# Designing a minibinder against a glyoxalase/fosfomycin resistance/dioxygenase domain-containing protein

Target sequence: MLVQPYLFFNGRCAEALQFYREKLGADVLFQKYFREAPPNPERPIKPGTEDKIMHCTFRIGATELMGSDGDCEPGNAMPSGFGLSLTGDDRASAERLFNALSDGGNVLMPWQPTFWTDGFGMVTDRFGILWMVTSPHYAGQTN

Starting binder: SDEALREMRRMLRRLRDILRRQRAERGEDPDFSERDYFIMSAFMSSMPSSFFSEEEKEEAMREVLS

Modelled complex:
Amino acid sequence: MLVQPYLFFNGRCAEALQFYREKLGADVLFQKYFREAPPNPERPIKPGTEDKIMHCTFRIGATELMGSDGDCEPGNAMPSGFGLSLTGDDRASAERLFNALSDGGNVLMPWQPTFWTDGFGMVTDRFGILWMVTSPHYAGQTN
Amino acid sequence: SDEALREMRRMLRRLRDILRRQRAERGEDPDFSERDYFIMSAFMSSMPSSFFSEEEKEEAMREVLS
Repeated sequence: MLVQPYLFFNGRCAEALQFYREKLGADVLFQKYFREAPPNPERPIKPGTEDKIMHCTFRIGATELMGSDGDCEPGNAMPSGFGLSLTGDDRASAERLFNALSDGGNVLMPWQPTFWTDGFGMVTDRFGILWMVTSPHYAGQTN
Repeated sequence: SDEALREMRRMLRRLRDILRRQRAERGEDPDFSERDYFIMSAFMSSMPSSFFSEEEKEEAMREVLS
């Protein structure tokens, strides 16, 4: 049994895939534009969305995620009610990933040591995704 | 410990002040939205569960937001 996140980027999915690929080393496993969908008269492609992502899968570290641009409606809210926790392999790599996510994003907690880890930060990336980035917890300190 | 609790409160106050400043920069009401409360709760959930009771976390949140 497996659960995978499905992220909605409301028109920015292709940009997000490129950003995560370049900054986080994400691997894009599959992507399909709306223009590549089989024709369906009951659900015609919305004009101006032909180059938007209908569906994709990508991997960050050991985790596969899915994403799309959804219905691309202007009234769709920013992502809320969830966050992604990113544990780096060590302090230096975790700090690099935090700084990468901060590019064009909004830092909520600057990168700093805490009483449970030697590096922690919180940032909303440029796509509105909340990230909690941490170096490995000190020995015996697990969530 | 009392030191860990003081550190948690200090970090929580920093987060509160950052969120307030950002709301002001966007021209928004200084009162926290549901998203702001969620972000603060996400921080509280990032700590190992063995450090604080739920009562201690709730009291820290109440004190910081009072």

All structures and binding effects here, however plausible, are computed predictions rather than measurements.

## Mutant 1

The starting binder, our current lead, receives A4E, S45G, S49P and F51L. Ala4 packs against the target's Phe115, and Phe51 against Phe115 and Gln141. Ser49 grazes target Thr142 and Asn143; Ser45 makes no lasting contact. Does this mutant show enhanced affinity?

Prediction: No, diminished. Glu4 and Leu51 still reach Phe115, but Leu51 loses Gln141, and binder Met47 leaves Phe115. Gly45 and Pro49 have no stable partners. Thinner packing around Phe115 may be responsible, though no edit is isolated.

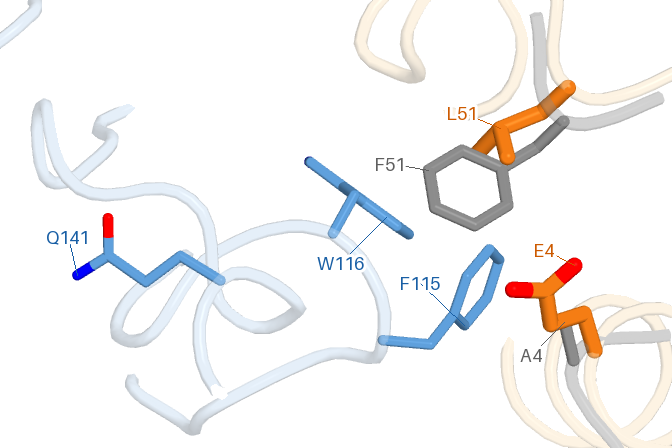
F51L and A4E near Phe115, Trp116 and Gln141, with old side chains gray, new ones orange and target residues blue. Dashes in these pictures mark polar contacts in a single prediction; the description keeps to bonds found in a majority of the models.

## Mutant 2

E7R reverses a charge in helix 1, where Glu7 lies against the target's Phe115. Would this mutant bind better or worse than the current lead?

Prediction: Worse. Arg7 keeps that contact, but binder Met11 loses target Thr114 and Met47 loses Phe115. The longer, positive side chain may unsettle its neighbours' fit on this target loop.

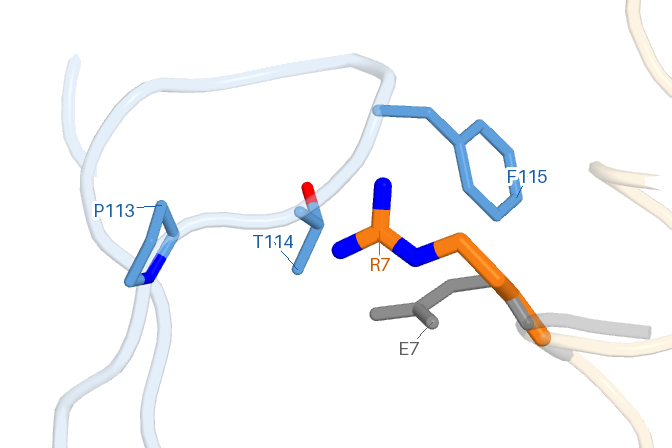
E7R beside target Pro113, Thr114 and Phe115.

## Mutant 3

Consider A4P, L15K and F51L. Ala4 and Phe51 meet the target's Phe115, Phe51 also meets Gln141, and Leu15 rests on target Leu108 and Met109. Are these edits worth making?

Prediction: Probably not; binding is expected to fall sharply. No reliable bound structure emerges. Lysine would put a charge on a hydrophobic patch and proline could disturb helix 1, but neither can be singled out.

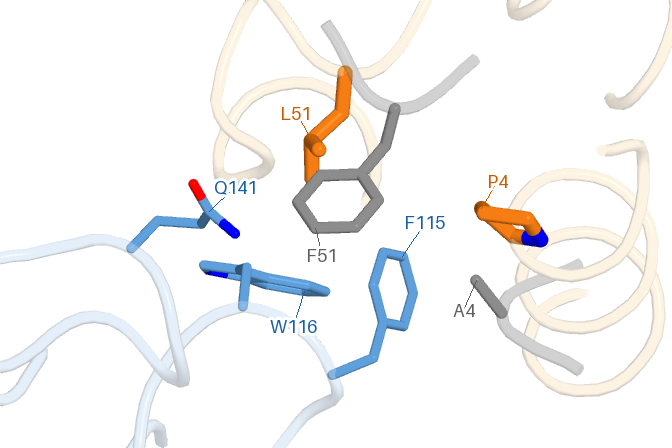
F51L and A4P near target Phe115, Trp116 and Gln141.

## Mutant 4

M47V shortens a loop residue that packs against the target's Phe115 and Trp116. How does it alter recognition of the target?

Prediction: Recognition improves, and M47V enters the current lead. Val47 keeps both partners while binder Phe38 loses target Leu130, so contacts alone do not explain the gain. Compact, branched valine may fit these rings with less flexibility to give up than methionine.

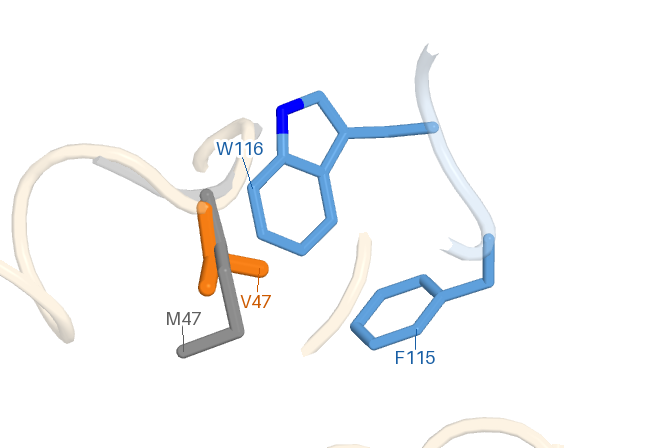
M47V beside target Phe115 and Trp116.

## Mutant 5

Take M11I, L19V and P48Q. In helix 1, Met11 packs against the target's Met109 and Thr114, and Leu19 brushes Leu108. The binder's loop residue Pro48 sits on target Trp116 and Gln141. True or false: this mutant binds less tightly than the current lead.

Prediction: True, by a wide margin. The complex cannot be modelled with confidence. Glutamine may sacrifice proline's rigidity and its fit against tryptophan, although the two branched replacements could also weaken the helix.

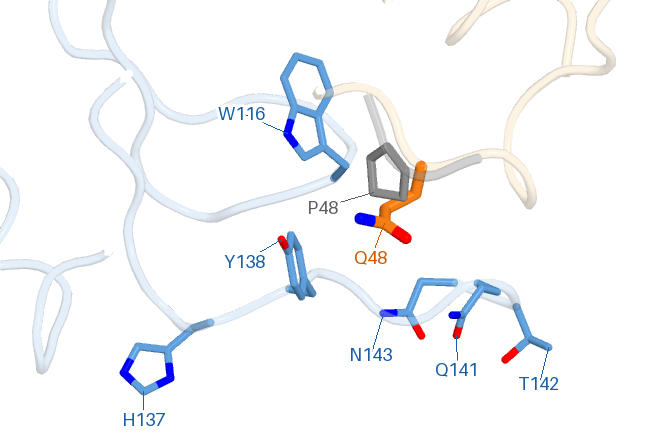
P48Q near target Trp116, His137 and Gln141.

## Mutant 6

F51L now comes alone. In the current lead, the loop residue Phe51 touches the target's Phe115, Trp116 and Gln141. What happens to binding?

Prediction: It likely goes down. Leu51 retains only Trp116. Binder Met8, Val47 and Phe52 also lose Phe115, though Glu3 picks it up. The broad aromatic ring seems to support a hydrophobic cluster that the smaller leucine fills less well.

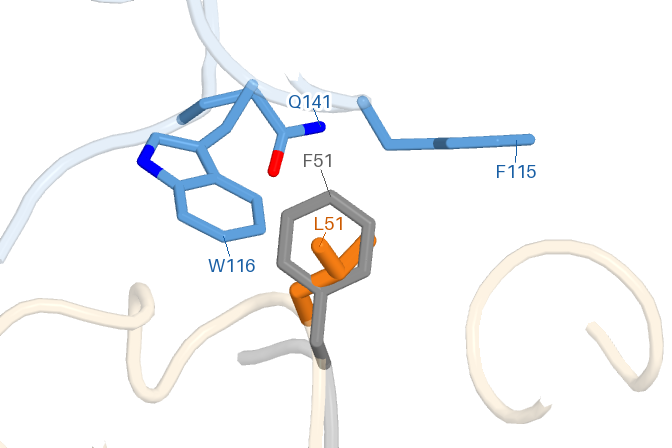
F51L beside target Phe115, Trp116 and Gln141.

## Mutant 7

Q22A and D29G accompany F51L. Gln22, in helix 1, hydrogen-bonds to the target's Asn106 and the backbone of Val107. Asp29 has no regular partner, while Phe51 meets target Phe115, Trp116 and Gln141. Is affinity enhanced over the current lead?

Prediction: No, diminished. Ala22 loses both hydrogen bonds, Gly29 stays clear, and Leu51 again holds only Trp116. Since F51L is unfavorable alone, the fall need not come from the lost bonds.

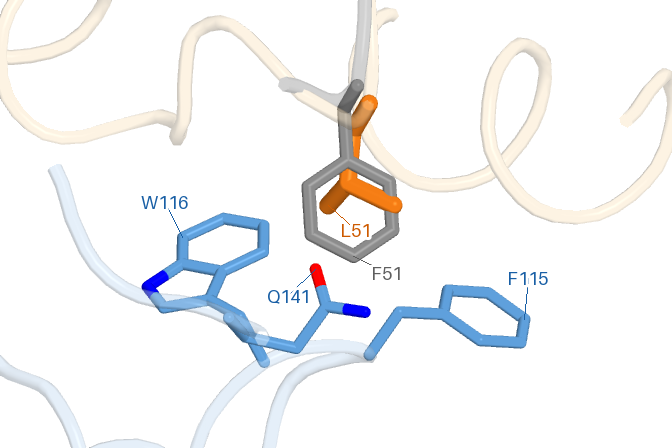
F51L near target Phe115, Trp116 and Gln141.

## Mutant 8

E3R reverses a charge early in helix 1, where Glu3 has no persistent target contact. Would this mutant bind better or worse than the current lead?

Prediction: Neither; about the same, and the lead stands. Arg3 also stays off the target, which probably explains the tolerance. Elsewhere, binder Phe38 regains target Leu130, and binder Arg14 loses a hydrogen bond to target Gln112.

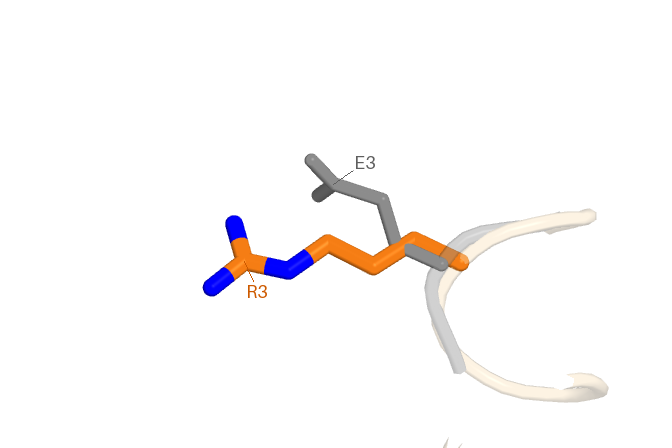
E3R, with no target residue close enough to draw.

## Mutant 9

P48R replaces the loop proline that lies against the target's Trp116 and Gln141. Is it worth making?

Prediction: Probably not; a steep drop in binding is expected. No dependable binding arrangement is found. Proline likely both shapes the loop and covers the tryptophan, jobs that suit neither flexible, charged arginine nor the glutamine in mutant 5.

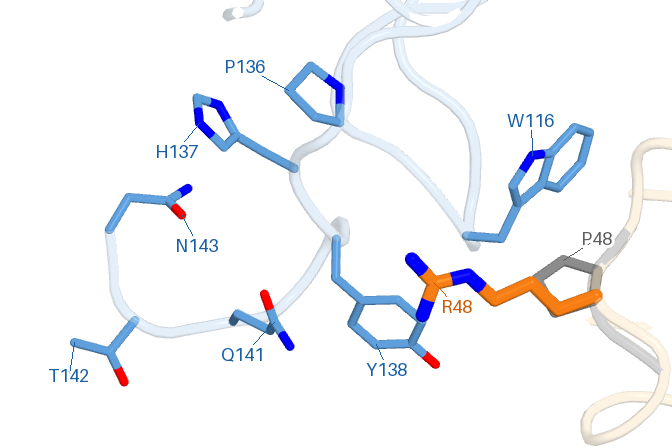
P48R near target Trp116, His137 and Gln141.

## Mutant 10

This mutant combines A4T, L19I, Q22T and F38V. Ala4 touches the target's Phe115, Leu19 skims Leu108, and Gln22 hydrogen-bonds to Asn106 and Val107. Phe38, in helix 2, covers target Gly81 and Phe82. How does recognition change?

Prediction: It is essentially unchanged, so the lead stays. Thr4 and Ile19 keep their predecessors' contacts, Thr22 only grazes Asn106, and Val38 holds just Gly81. New contacts may compensate: binder Arg35 bonds to the target's Gly128 backbone, and binder Ile39 reaches target Leu130.

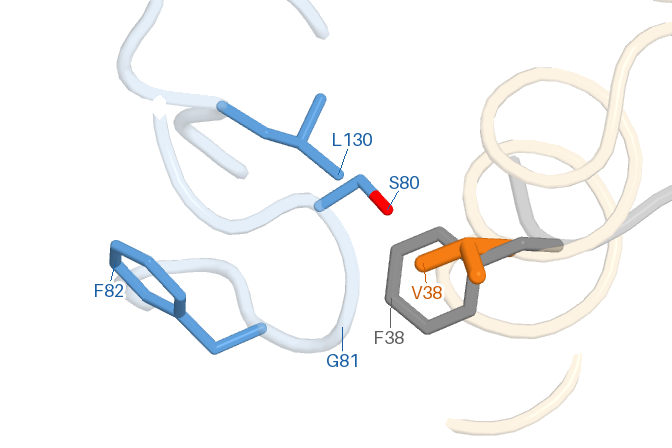
F38V near target Gly81, Phe82 and Leu130.

## Mutant 11

Consider L5F, S45A and E54A, one in each helix. Ser45 brushes the target's Asn143; Leu5 and Glu54 make no sustained contact. True or false: this mutant binds less tightly than the current lead.

Prediction: False; it binds more tightly, and all three edits carry forward. Their contacts are unchanged, though binder Phe38 recovers target Leu130. Alanine favors helices, so a steadier fold is plausible, but the contacts give no clear explanation.

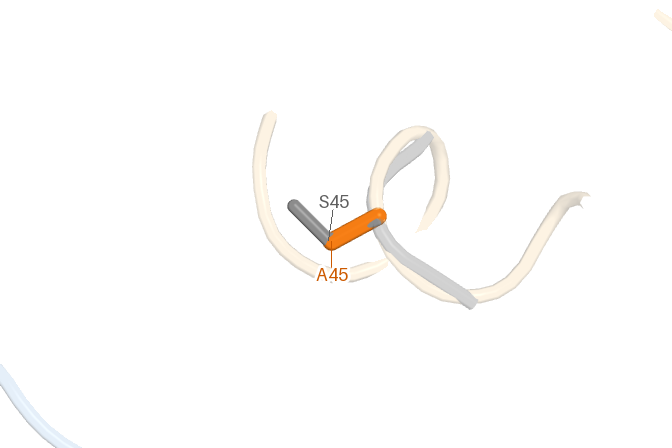
S45A, with no target residue close enough to draw.

## Mutant 12

The edits are E3R, A4D, I18T and M40L. In helix 1, Ala4 meets the target's Phe115, and Ile18 lightly touches Val107 and Leu108. Glu3 and Met40 lack steady partners. What happens to binding?

Prediction: It likely goes up, and all four join the current lead. Asp4 keeps Phe115, Thr18 settles against Leu108, and Arg3 and Leu40 remain off the interface. Closer packing at position 18, or aspartate stabilizing the helix's start, could help. E3R alone was neutral earlier, and the credit cannot be divided.

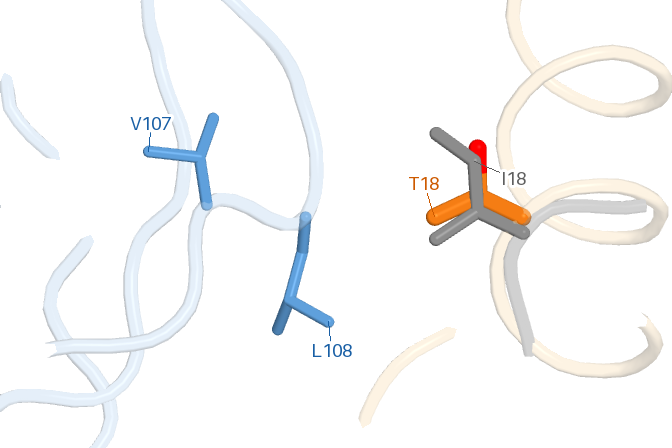
I18T beside target Val107 and Leu108.

## Mutant 13

Take Q22L, S46Q and F51L. Gln22 hydrogen-bonds to the target's Asn106, Ser46 in helix 2 rests on Phe120, and Phe51 spans Phe115, Trp116 and Gln141. Does this mutant show enhanced affinity?

Prediction: No, diminished. Leu22 touches Asn106 without a hydrogen bond, Gln46 adds target Met132, and Leu51 loses Gln141. F51L is a suspect, but the other edits may contribute.

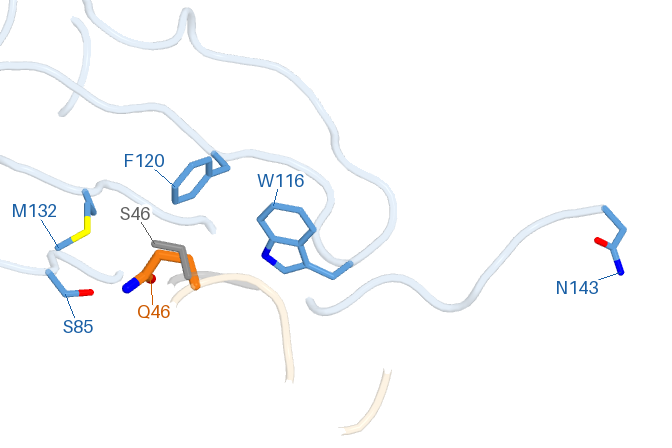
S46Q near target Trp116, Phe120 and Met132.

## Mutant 14

F38L, I39L, F43K and V47I alter helix 2 and the following loop. Phe38 contacts the target's Gly81, Phe82 and Leu130, and Ile39 meets Leu108. Phe43 lies on target Met109, Phe120 and Met122, and Val47 on Phe115 and Trp116. Would binding be better or worse?

Prediction: Far worse than the current lead. No trustworthy complex is obtained. F43K is the likeliest cause, since it would bury a charge among hydrophobic side chains, but it is not tested alone.

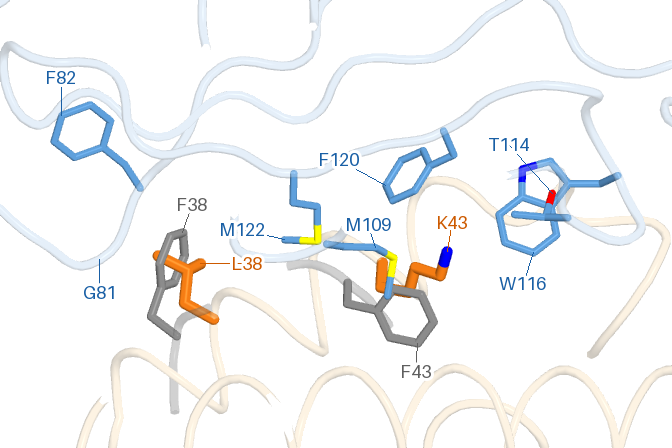
F43K and F38L near target Phe82, Met109, Phe120 and Met122.

## Mutant 15

Consider F38V, S46E and F51L. Phe38 covers the target's Gly81, Phe82 and Leu130; Ser46 touches Phe120; Phe51 meets Phe115, Trp116 and Gln141. Is the combination worthwhile?

Prediction: Probably not; binding is expected to fall. Glu46 keeps Phe120, adds target Met132 and hydrogen-bonds to target Ser85. However, Val38 retains only Gly81, and Leu51 loses Trp116. Lost aromatic packing, or a charge beside Phe120, may outweigh the new bond.

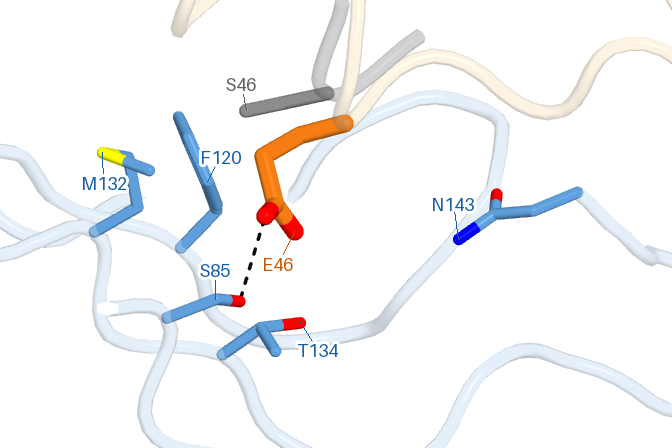
S46E near target Ser85, Phe120 and Met132.

## Mutant 16

S46Q alone lengthens the small side chain that rests on the target's Phe120. How does it alter recognition?

Prediction: Recognition worsens. Gln46 adds target Met132, and binder Leu15 reaches target Met122, but binder Phe38 loses Gly81, Phe82 and Leu130 on the target. The extra bulk may shift helix 2, which would fit the predicted losses in mutants 13 and 15 too.

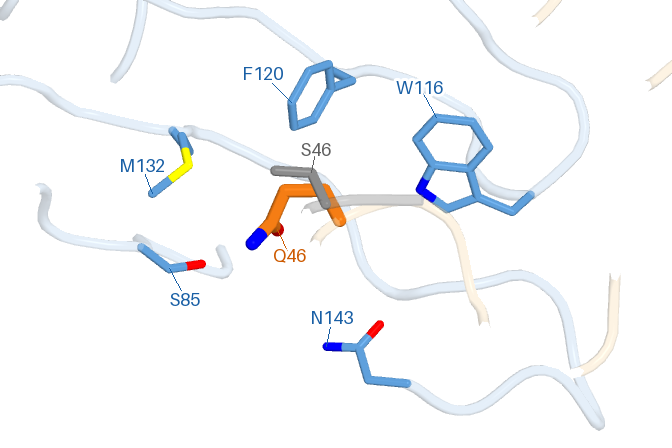
S46Q near target Ser85, Phe120 and Met132.

## What this target wants

Mutant 12 is the best design overall, carrying E3R, A4D, L5F, I18T, M40L, S45A, M47V and E54A. Its interface is modelled confidently, and its predicted binding is far better than the starting binder's.

Final binder: SDRDFREMRRMLRRLRDTLRRQRAERGEDPDFSERDYFILSAFMASVPSSFFSAEEKEEAMREVLS

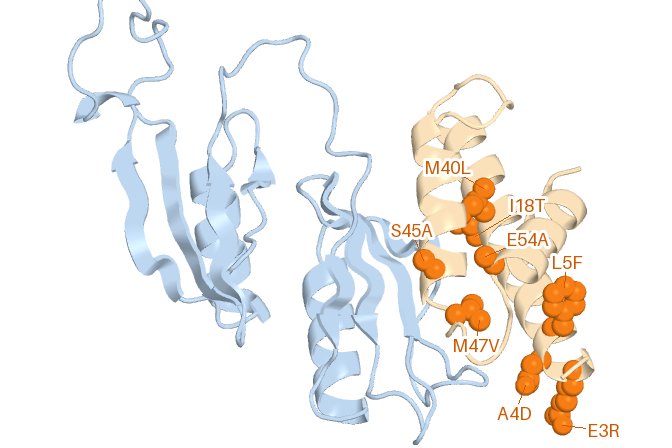
The final complex, with the target pale blue, the binder pale orange and side chains that differ from the start as orange spheres.

The predictions favor snug hydrophobic packing around the target's Phe115 and Trp116. Single edits support compact valine at binder position 47, rigid proline at 48 and aromatic phenylalanine at 51, with glutamate preferred to arginine at 7. Binder Met8 and Phe52 also pack against Phe115.

On the target's strands, the models favor nonpolar binder residues Met11, Leu15, Ile39 and Phe43 over the patch formed by Leu108, Met109, Phe120 and Met122, although none is tested alone. Binder position 46 appears to need a small side chain such as serine. Binder Gln22 and Phe38 seem more negotiable, having been replaced in one combination without predicted loss.

The predictions argue against charges on the hydrophobic patch, replacing Pro48, shrinking Phe51 and enlarging Ser46, even when a larger side chain adds contacts.